# Fitting a minibinder to a cobalamin B12-binding domain

A protein surface that mixes oily and charged side chains poses a double problem: a partner must shield the nonpolar groups from water without leaving buried charges unpaired. The site considered here was such a surface, a helical stretch and nearby loops on a cobalamin B12-binding domain-containing protein from Actinomycetes. The sequence shown may be just one domain of that protein.

Target: MNVYETGGTRPTALLAGPPSDAHTWNLLYLQLLMTELGWQVSNLGPCTPVRLLVAESARCAPDLVVISTVNGHGYHEGLTLIRSLRREAHLRDTPIVVGGKLGIDGPDDGSRLKRLRDAGYDDVFDGDGQVPRFQVLLDSLRHHARRQASPAPAVR

Starting minibinder, 94 residues: MRFHKEFIRKFGKGAAERREAAKILAEFEENSPPEDREMMEKALKILDAEAEGKSLEEAIAEQGVTRRELRIFLKSKGGRVLARVMDIVARSNQ

Structure prediction before any mutation:
Amino acid sequence: MNVYETGGTRPTALLAGPPSDAHTWNLLYLQLLMTELGWQVSNLGPCTPVRLLVAESARCAPDLVVISTVNGHGYHEGLTLIRSLRREAHLRDTPIVVGGKLGIDGPDDGSRLKRLRDAGYDDVFDGDGQVPRFQVLLDSLRHHARRQASPAPAVR
Amino acid sequence: MRFHKEFIRKFGKGAAERREAAKILAEFEENSPPEDREMMEKALKILDAEAEGKSLEEAIAEQGVTRRELRIFLKSKGGRVLARVMDIVARSNQ
Repeated sequence: MNVYETGGTRPTALLAGPPSDAHTWNLLYLQLLMTELGWQVSNLGPCTPVRLLVAESARCAPDLVVISTVNGHGYHEGLTLIRSLRREAHLRDTPIVVGGKLGIDGPDDGSRLKRLRDAGYDDVFDGDGQVPRFQVLLDSLRHHARRQASPAPAVR
Repeated sequence: MRFHKEFIRKFGKGAAERREAAKILAEFEENSPPEDREMMEKALKILDAEAEGKSLEEAIAEQGVTRRELRIFLKSKGGRVLARVMDIVARSNQ
């Protein structure tokens, strides 16, 4: 078996739907996409209570938290959720992003996007066309995580 | 086998929502090649197995598909049909 190492540890992510969203297909799609791109994904499922998300992030210390919602309430629930998450010290610096059908992809001045970012999301992916940009984020975070891992032992 | 009817019955609580979802799936079956119909059936079984507590890896393996095949299907026209059905089912459970 050829198991030659190509890098450090695999990056980890928590994936969840917010408490009011029972949809599962969006989470399934994202889990499959992220896994193919080299991420270890813990999918907490739809309707994830905030306290569960906080507890699981403390237990596994993920490199990324992904919130996905498609029920049309994502902007307001997303604001409430991120405020709760950023109160937790272990999540202060963890990348947290939100995406799906947030209802902010219209021709507005971007004020809702700015409010979500100001509240603590590192990025926001509203609408079906944002998947390529999300993939770029995933690749960038994977590259950053590999740079922070311990170097492989020197080969003699 | 017509797993999509059993899926709609199990997860759709409203009669109108069940009829709408069944119509959408029937149209997909009428207008799609056999391999896309088979993949839709497998996707529905995977979602049902996950709802009953199986891991995604177990559910995919039971259907004899790969993660990549399922992901590609979810991005396809078939995947958009599935998303419409799931949105209708979710609406009936609110």

All the structures and binding outcomes that follow were computed, and none was measured. In each trial, a script made one or two replacements in the incumbent, the best design so far, and the variant was compared with it. The first incumbent was the starting design, which could not be placed on the target with confidence.

## Trial 1: R71M/M86Y

Binder Arg71, in helix 5, became an uncharged methionine, and Met86, in helix 6, became tyrosine. Neither original residue had assignable contacts. The prediction was essentially unchanged. The variant also lacked a reliable pose, and the starting design remained the incumbent.

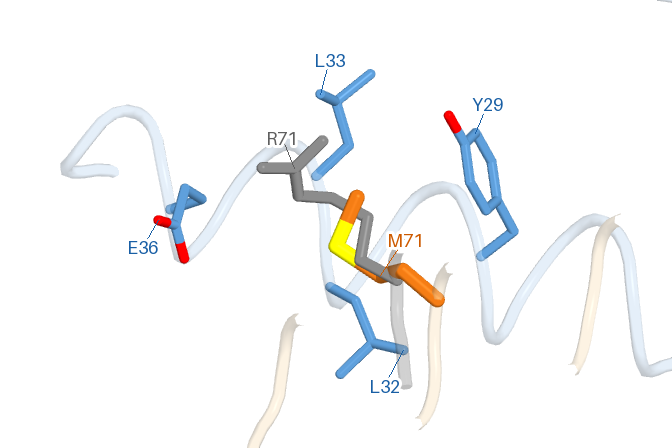
R71M near target Tyr29, Leu32, Leu33 and Glu36, with the old side chain gray, the new one orange and target residues blue. The close-ups each come from a single predicted structure, whose polar contacts are dashed; some don't hold up in repeat predictions, and the text doesn't count them.

## Trial 2: L56F/D87S

Phenylalanine replaced Leu56 in binder helix 4, and serine replaced Asp87 in helix 6, both positions without known partners. The result was a predicted loss. With the variant's placement also uncertain, neither the added ring nor the missing charge could be blamed.

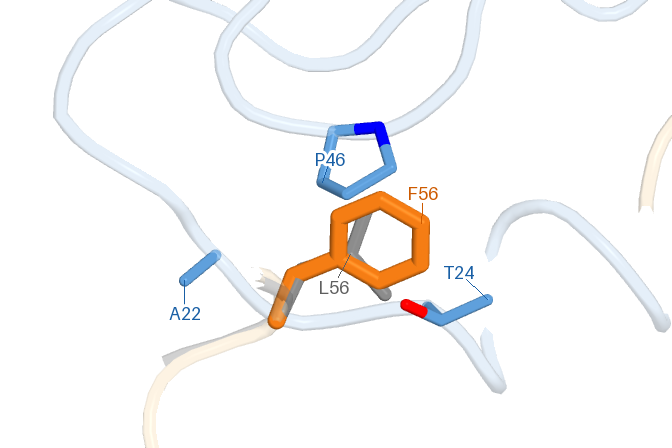
L56F near target Ala22, Thr24 and Pro46, with the old binder laid onto the new pose.

## Trial 3: L47F/E50K

Two residues of binder helix 3, neither with established contacts, were replaced: Leu47 by phenylalanine and Glu50 by lysine. Predicted binding stayed about level. Phe47 rested against target Thr24 and Leu28, while Lys50 found no lasting partner. The ring's contacts brought no net advantage, and the pair was not kept.

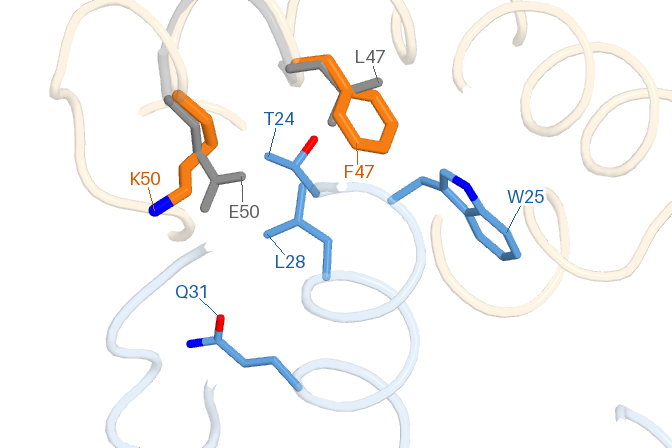
L47F/E50K near target Thr24, Trp25, Leu28 and Gln31.

## Trial 4: R71E

This replacement reversed the charge of binder Arg71, whose contacts were still undefined. It gave a predicted loss. Repulsion from target Glu36 was a possible cause, but the variant had no dependable pose to support that inference.

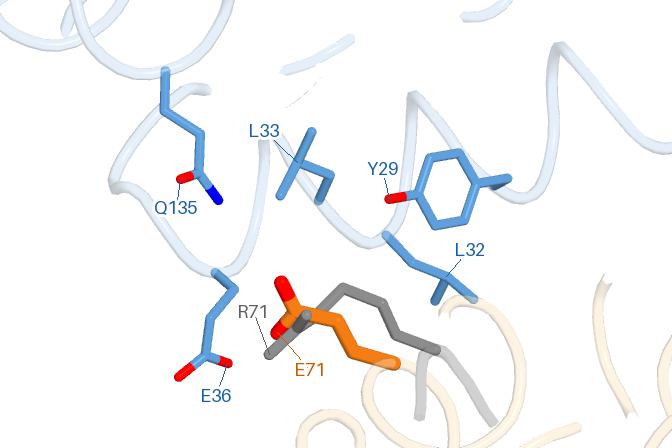
R71E near target Tyr29, Leu32, Leu33, Glu36 and Gln135.

## Trial 5: R68K

Arg68 in binder helix 5, also without a known partner, became lysine. The prediction hardly moved. The positive charge was conserved, but with neither design firmly placed, the tie said little about whether the two residues were interchangeable at an interface.

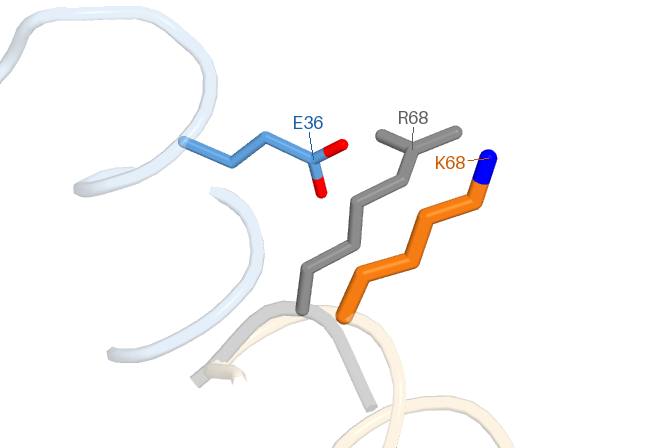
R68K near target Glu36.

## Trial 6: L56I

Binder Leu56, its contacts still unresolved, was exchanged for isoleucine, an isomer that branches closer to the backbone. Neither a gain nor a loss was predicted. The pose stayed uncertain, and the starting design was retained.

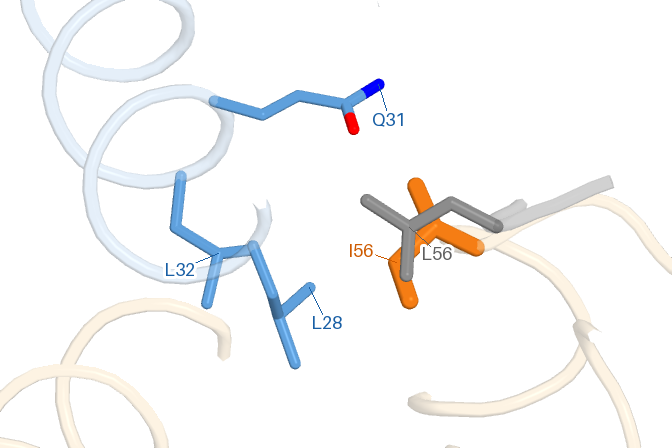
L56I near target Leu28, Gln31 and Leu32.

## Trial 7: R67I

Arg67 in binder helix 5, which had no assignable contacts, gave way to the compact, nonpolar isoleucine. A large predicted gain followed, and the variant became the incumbent.

The binder now had a credible pose, with Ile67 packed against target Leu32, Thr35 and Glu36. Isoleucine probably suited this spot because it could cover the leucine and the carbon portions of the other side chains without burying a charge. Nearby, binder Arg68 and Arg71 formed salt bridges to target Glu36.

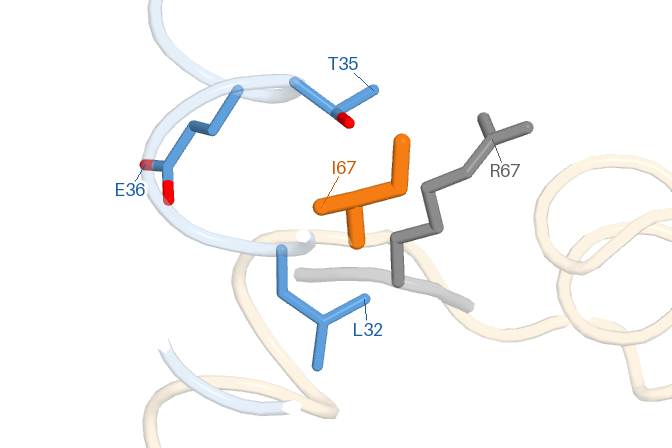
R67I with target Leu32, Thr35 and Glu36.

## Trial 8: I72E

Ile72 lay in binder helix 5 but made no steady contact with the target. Replacing it with glutamate left the prediction about the same. Glu72 was equally uninvolved, which probably explained why so different a side chain was tolerated. The R67I design remained the incumbent.

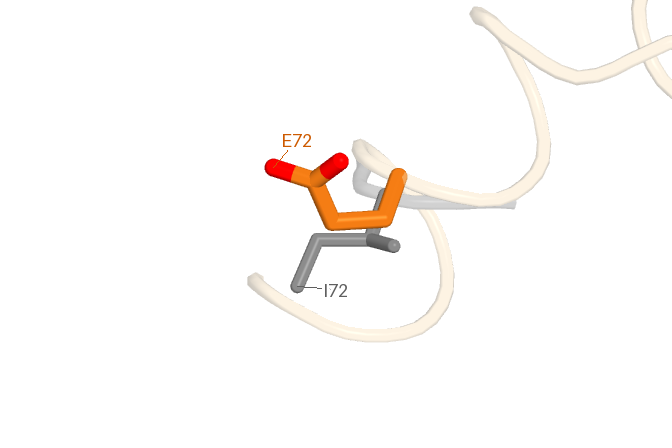
I72E, with no target residue close enough to be drawn.

## Trial 9: A83V

Ala83 in binder helix 6 packed against target Trp25, and valine enlarged it by two methyl groups. This produced a predicted loss. Val83 still touched the tryptophan, but binder Leu74 lost its packing on target Leu32. The extra bulk may have shifted the binder enough to loosen a contact elsewhere.

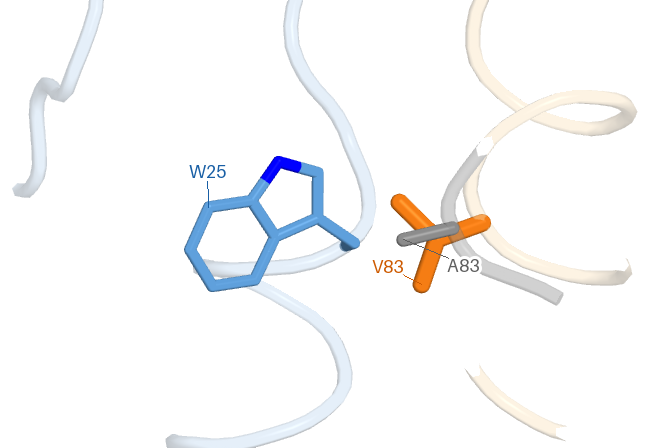
A83V with target Trp25.

## Trial 10: R71K/M86A

Binder Arg71 lay across target Tyr29, Leu32 and Leu33 and paired with Glu36, while binder Met86 covered target Thr24, Trp25 and Leu28. They became lysine and alanine, respectively. The predicted loss was large.

Lys71 preserved both the packing and the salt bridge, whereas Ala86 only grazed Thr24. Removal of the methionine's long nonpolar side chain was therefore the likelier cause, although the paired replacements did not isolate it.

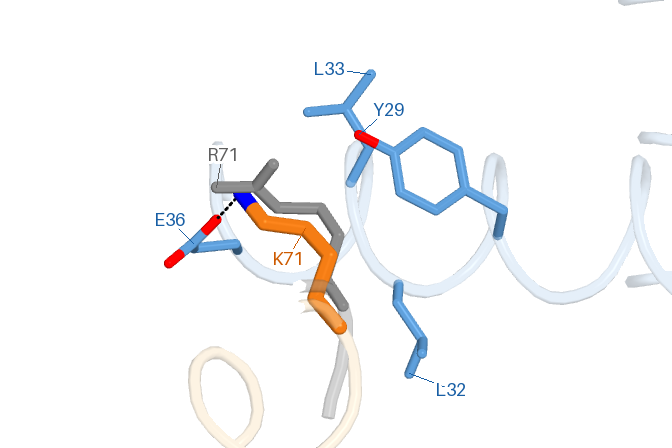
R71K with target Tyr29, Leu32, Leu33 and Glu36.

## Trial 11: R68N

Binder Arg68, which leaned on target Glu36 and formed a salt bridge with it, became asparagine. The variant suffered a large predicted loss and could no longer be placed reliably. A short, neutral amide could supply neither the reach nor the charge of arginine, suggesting that this ion pair helped hold the pose. Lysine, which made no difference in trial 5, had kept both properties, though in a binder without a settled pose.

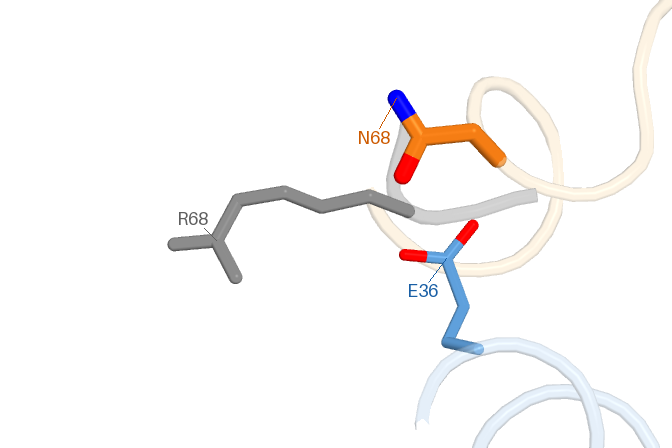
R68N with target Glu36.

## Trial 12: L56Q/I67F

Binder Leu56 packed against target Leu28, Gln31 and Leu32, and binder Ile67 against Leu32, Thr35 and Glu36. Glutamine replaced the first and phenylalanine the second. Together they caused a large predicted loss, and no trustworthy pose remained. Glutamine may have put a polar group against the target's leucines, or the ring may have been too bulky for position 67; the two effects could not be separated.

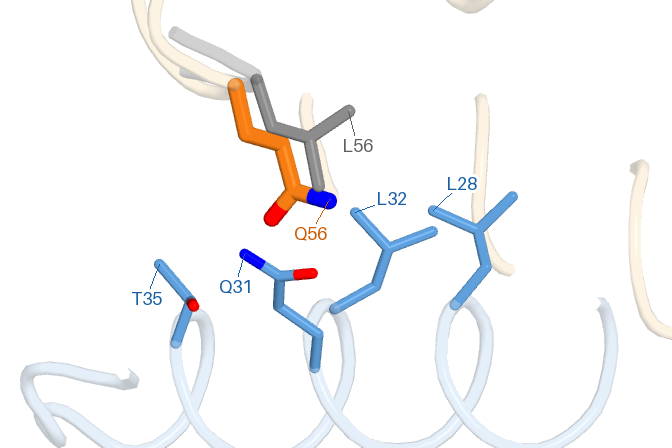
L56Q near target Leu28, Gln31, Leu32 and Thr35, with the variant laid onto the earlier design's pose.

## Trial 13: E27D/A83G

Glu27 in binder helix 2, which had no persistent target contact, was shortened to aspartate. Ala83, against target Trp25, became glycine. The outcome was a predicted gain, and both replacements joined R67I in the new incumbent.

Asp27 stayed out of the interface, and Gly83 only brushed Trp25. However, binder Leu74 now packed on that tryptophan, and binder Gly79 made a backbone hydrogen bond to it. Removing the methyl group plausibly let the ring settle closer, consistent with the loss on adding bulk in trial 9. A contribution from E27D could not be excluded.

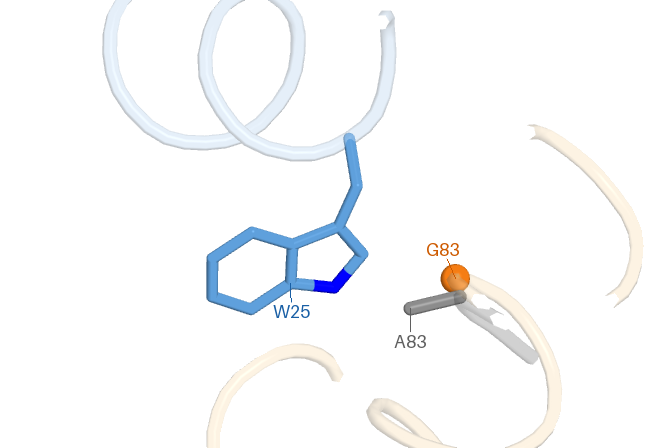
A83G with target Trp25.

## Trial 14: L56V/E57D

Two neighbors in binder helix 4 were each shortened by one carbon. Leu56 had packed against target Leu28, Gln31 and Leu32; Glu57 had rested on target Thr35 and formed a salt bridge with Arg10. A large loss was predicted.

Val56 missed Leu28 and scarcely reached Gln31 and Leu32. Asp57 lost the salt bridge and barely met Thr35. Both replacements conserved chemical character, so insufficient reach was the likely problem, at one position or both.

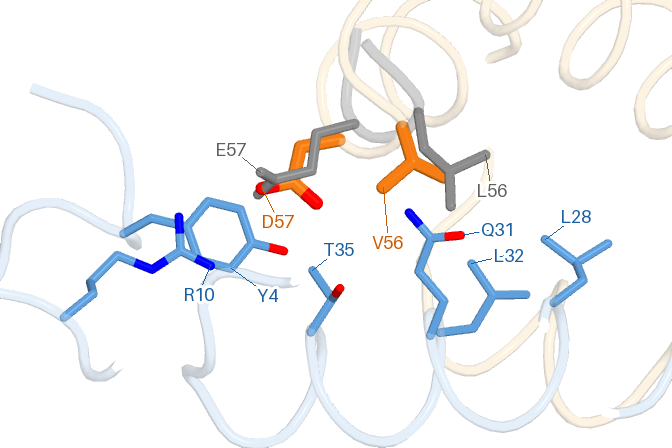
L56V/E57D with target Tyr4, Arg10, Leu28, Gln31, Leu32 and Thr35.

## Trial 15: E52N/K77P

Glu52 in binder helix 3 became asparagine, and Lys77, near the start of helix 6, became proline. Neither had engaged the target steadily. The pair yielded a predicted gain and was carried into the new incumbent.

The new residues made no steady target contacts either, so contacts did not explain the result. Proline can stiffen the beginning of a helix, but that remained a conjecture, and neither replacement was tried alone.

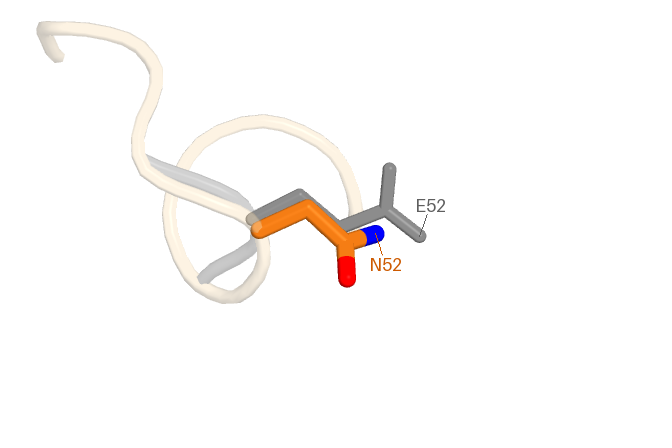
E52N, with no target residue close enough to be drawn.

## Trial 16: L47F/E50R

In binder helix 3, Leu47 lightly touched target Leu28, and Glu50 lightly touched Gln31. They were replaced by phenylalanine and arginine. This brought a large predicted loss.

Phe47 packed on target Trp25 and Leu28, and Arg50 had no stable partner. Meanwhile, binder Lys75 lost its packing on Trp25, and Met86 lost its packing on Thr24 and Leu28. The ring may have competed with established contacts, a cost it would not have carried in trial 3, when the incumbent had no settled interface. Arg50 may also have contributed.

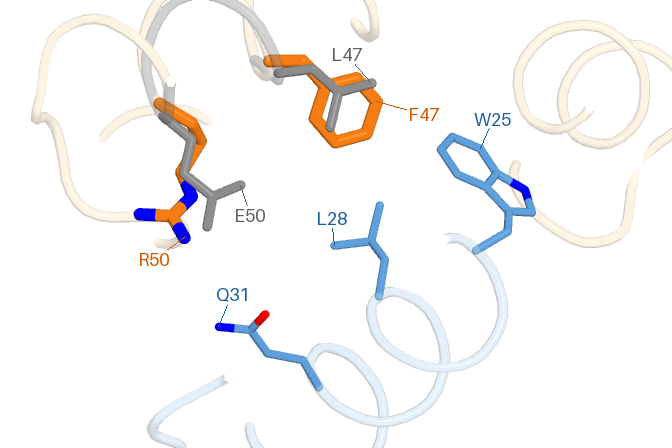
L47F/E50R with target Trp25, Leu28 and Gln31.

## Trial 17: I72E/L74V

In binder helix 5, the noncontacting Ile72 became glutamate, and Leu74 became valine. Leu74 had packed among target Trp25, Leu28, Tyr29 and Leu32 and made a backbone hydrogen bond to Trp25. The variant showed a predicted loss.

Val74 kept the hydrogen bond and most of the packing but no longer reached Leu32. Binder Leu82 gained contact with Trp25, while Lys75 lost its packing there and Met86 withdrew from Thr24 and Leu28. Glu72 again had no steady partner, and I72E alone had been neutral on an earlier incumbent, so the shorter valine was the more probable cause.

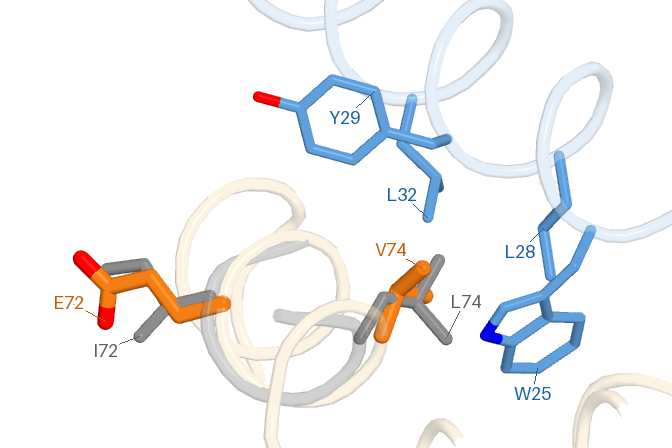
L74V/I72E with target Trp25, Leu28, Tyr29 and Leu32.

## The resulting design

The best design was the incumbent from trial 15, carrying E27D/E52N/R67I/K77P/A83G. It showed a large predicted gain over the start and had a confidently modelled interface.

Final sequence: MRFHKEFIRKFGKGAAERREAAKILADFEENSPPEDREMMEKALKILDAEANGKSLEEAIAEQGVTIRELRIFLKSPGGRVLGRVMDIVARSNQ

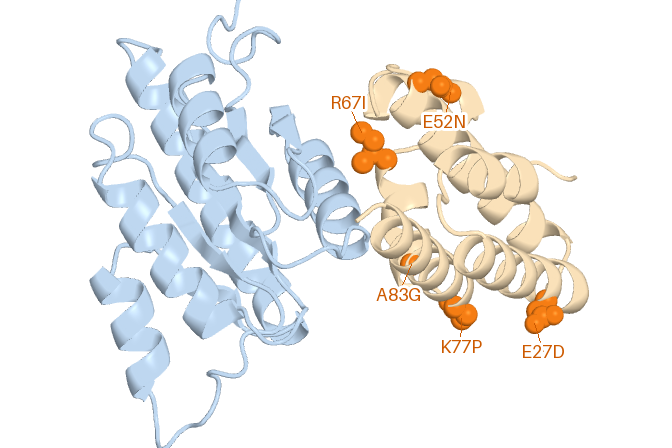
The whole final complex, with the target pale blue, the binder pale orange and side chains that differ from the start as orange spheres.

## What this target wants from a binder

The predictions favored aliphatic side chains of the right length over the target's nonpolar patch of Trp25, Leu28, Tyr29 and Leu32. Binder Leu56, Ile67, Leu70 and Leu74 converged on Leu32, and Met86 covered Thr24, Trp25 and Leu28. Isoleucine in place of arginine at position 67 was the only replacement to give a predicted gain on its own. Target Trp25 appeared to need room, with glycine favored at binder position 83 and backbone hydrogen bonds involving Leu74 and Gly79.

Around this core, the models favored long, complementary charged side chains. Binder Arg68 and Arg71 paired with target Glu36, Glu57 with Arg10, and Lys75 with Asp128. Arg71 and Lys75 also packed on target Tyr29. Binder Ala90 and Gln94 touched target Ala22 but were never varied.

The clearest things to avoid were a short, neutral residue at binder position 68, a negative charge at 71 and added bulk at 83. On the less certain evidence of paired replacements, the predictions also disfavored shortening positions 56, 57, 74 or 86, making 56 polar, and crowding the formed interface with aromatic rings at 47 or 67.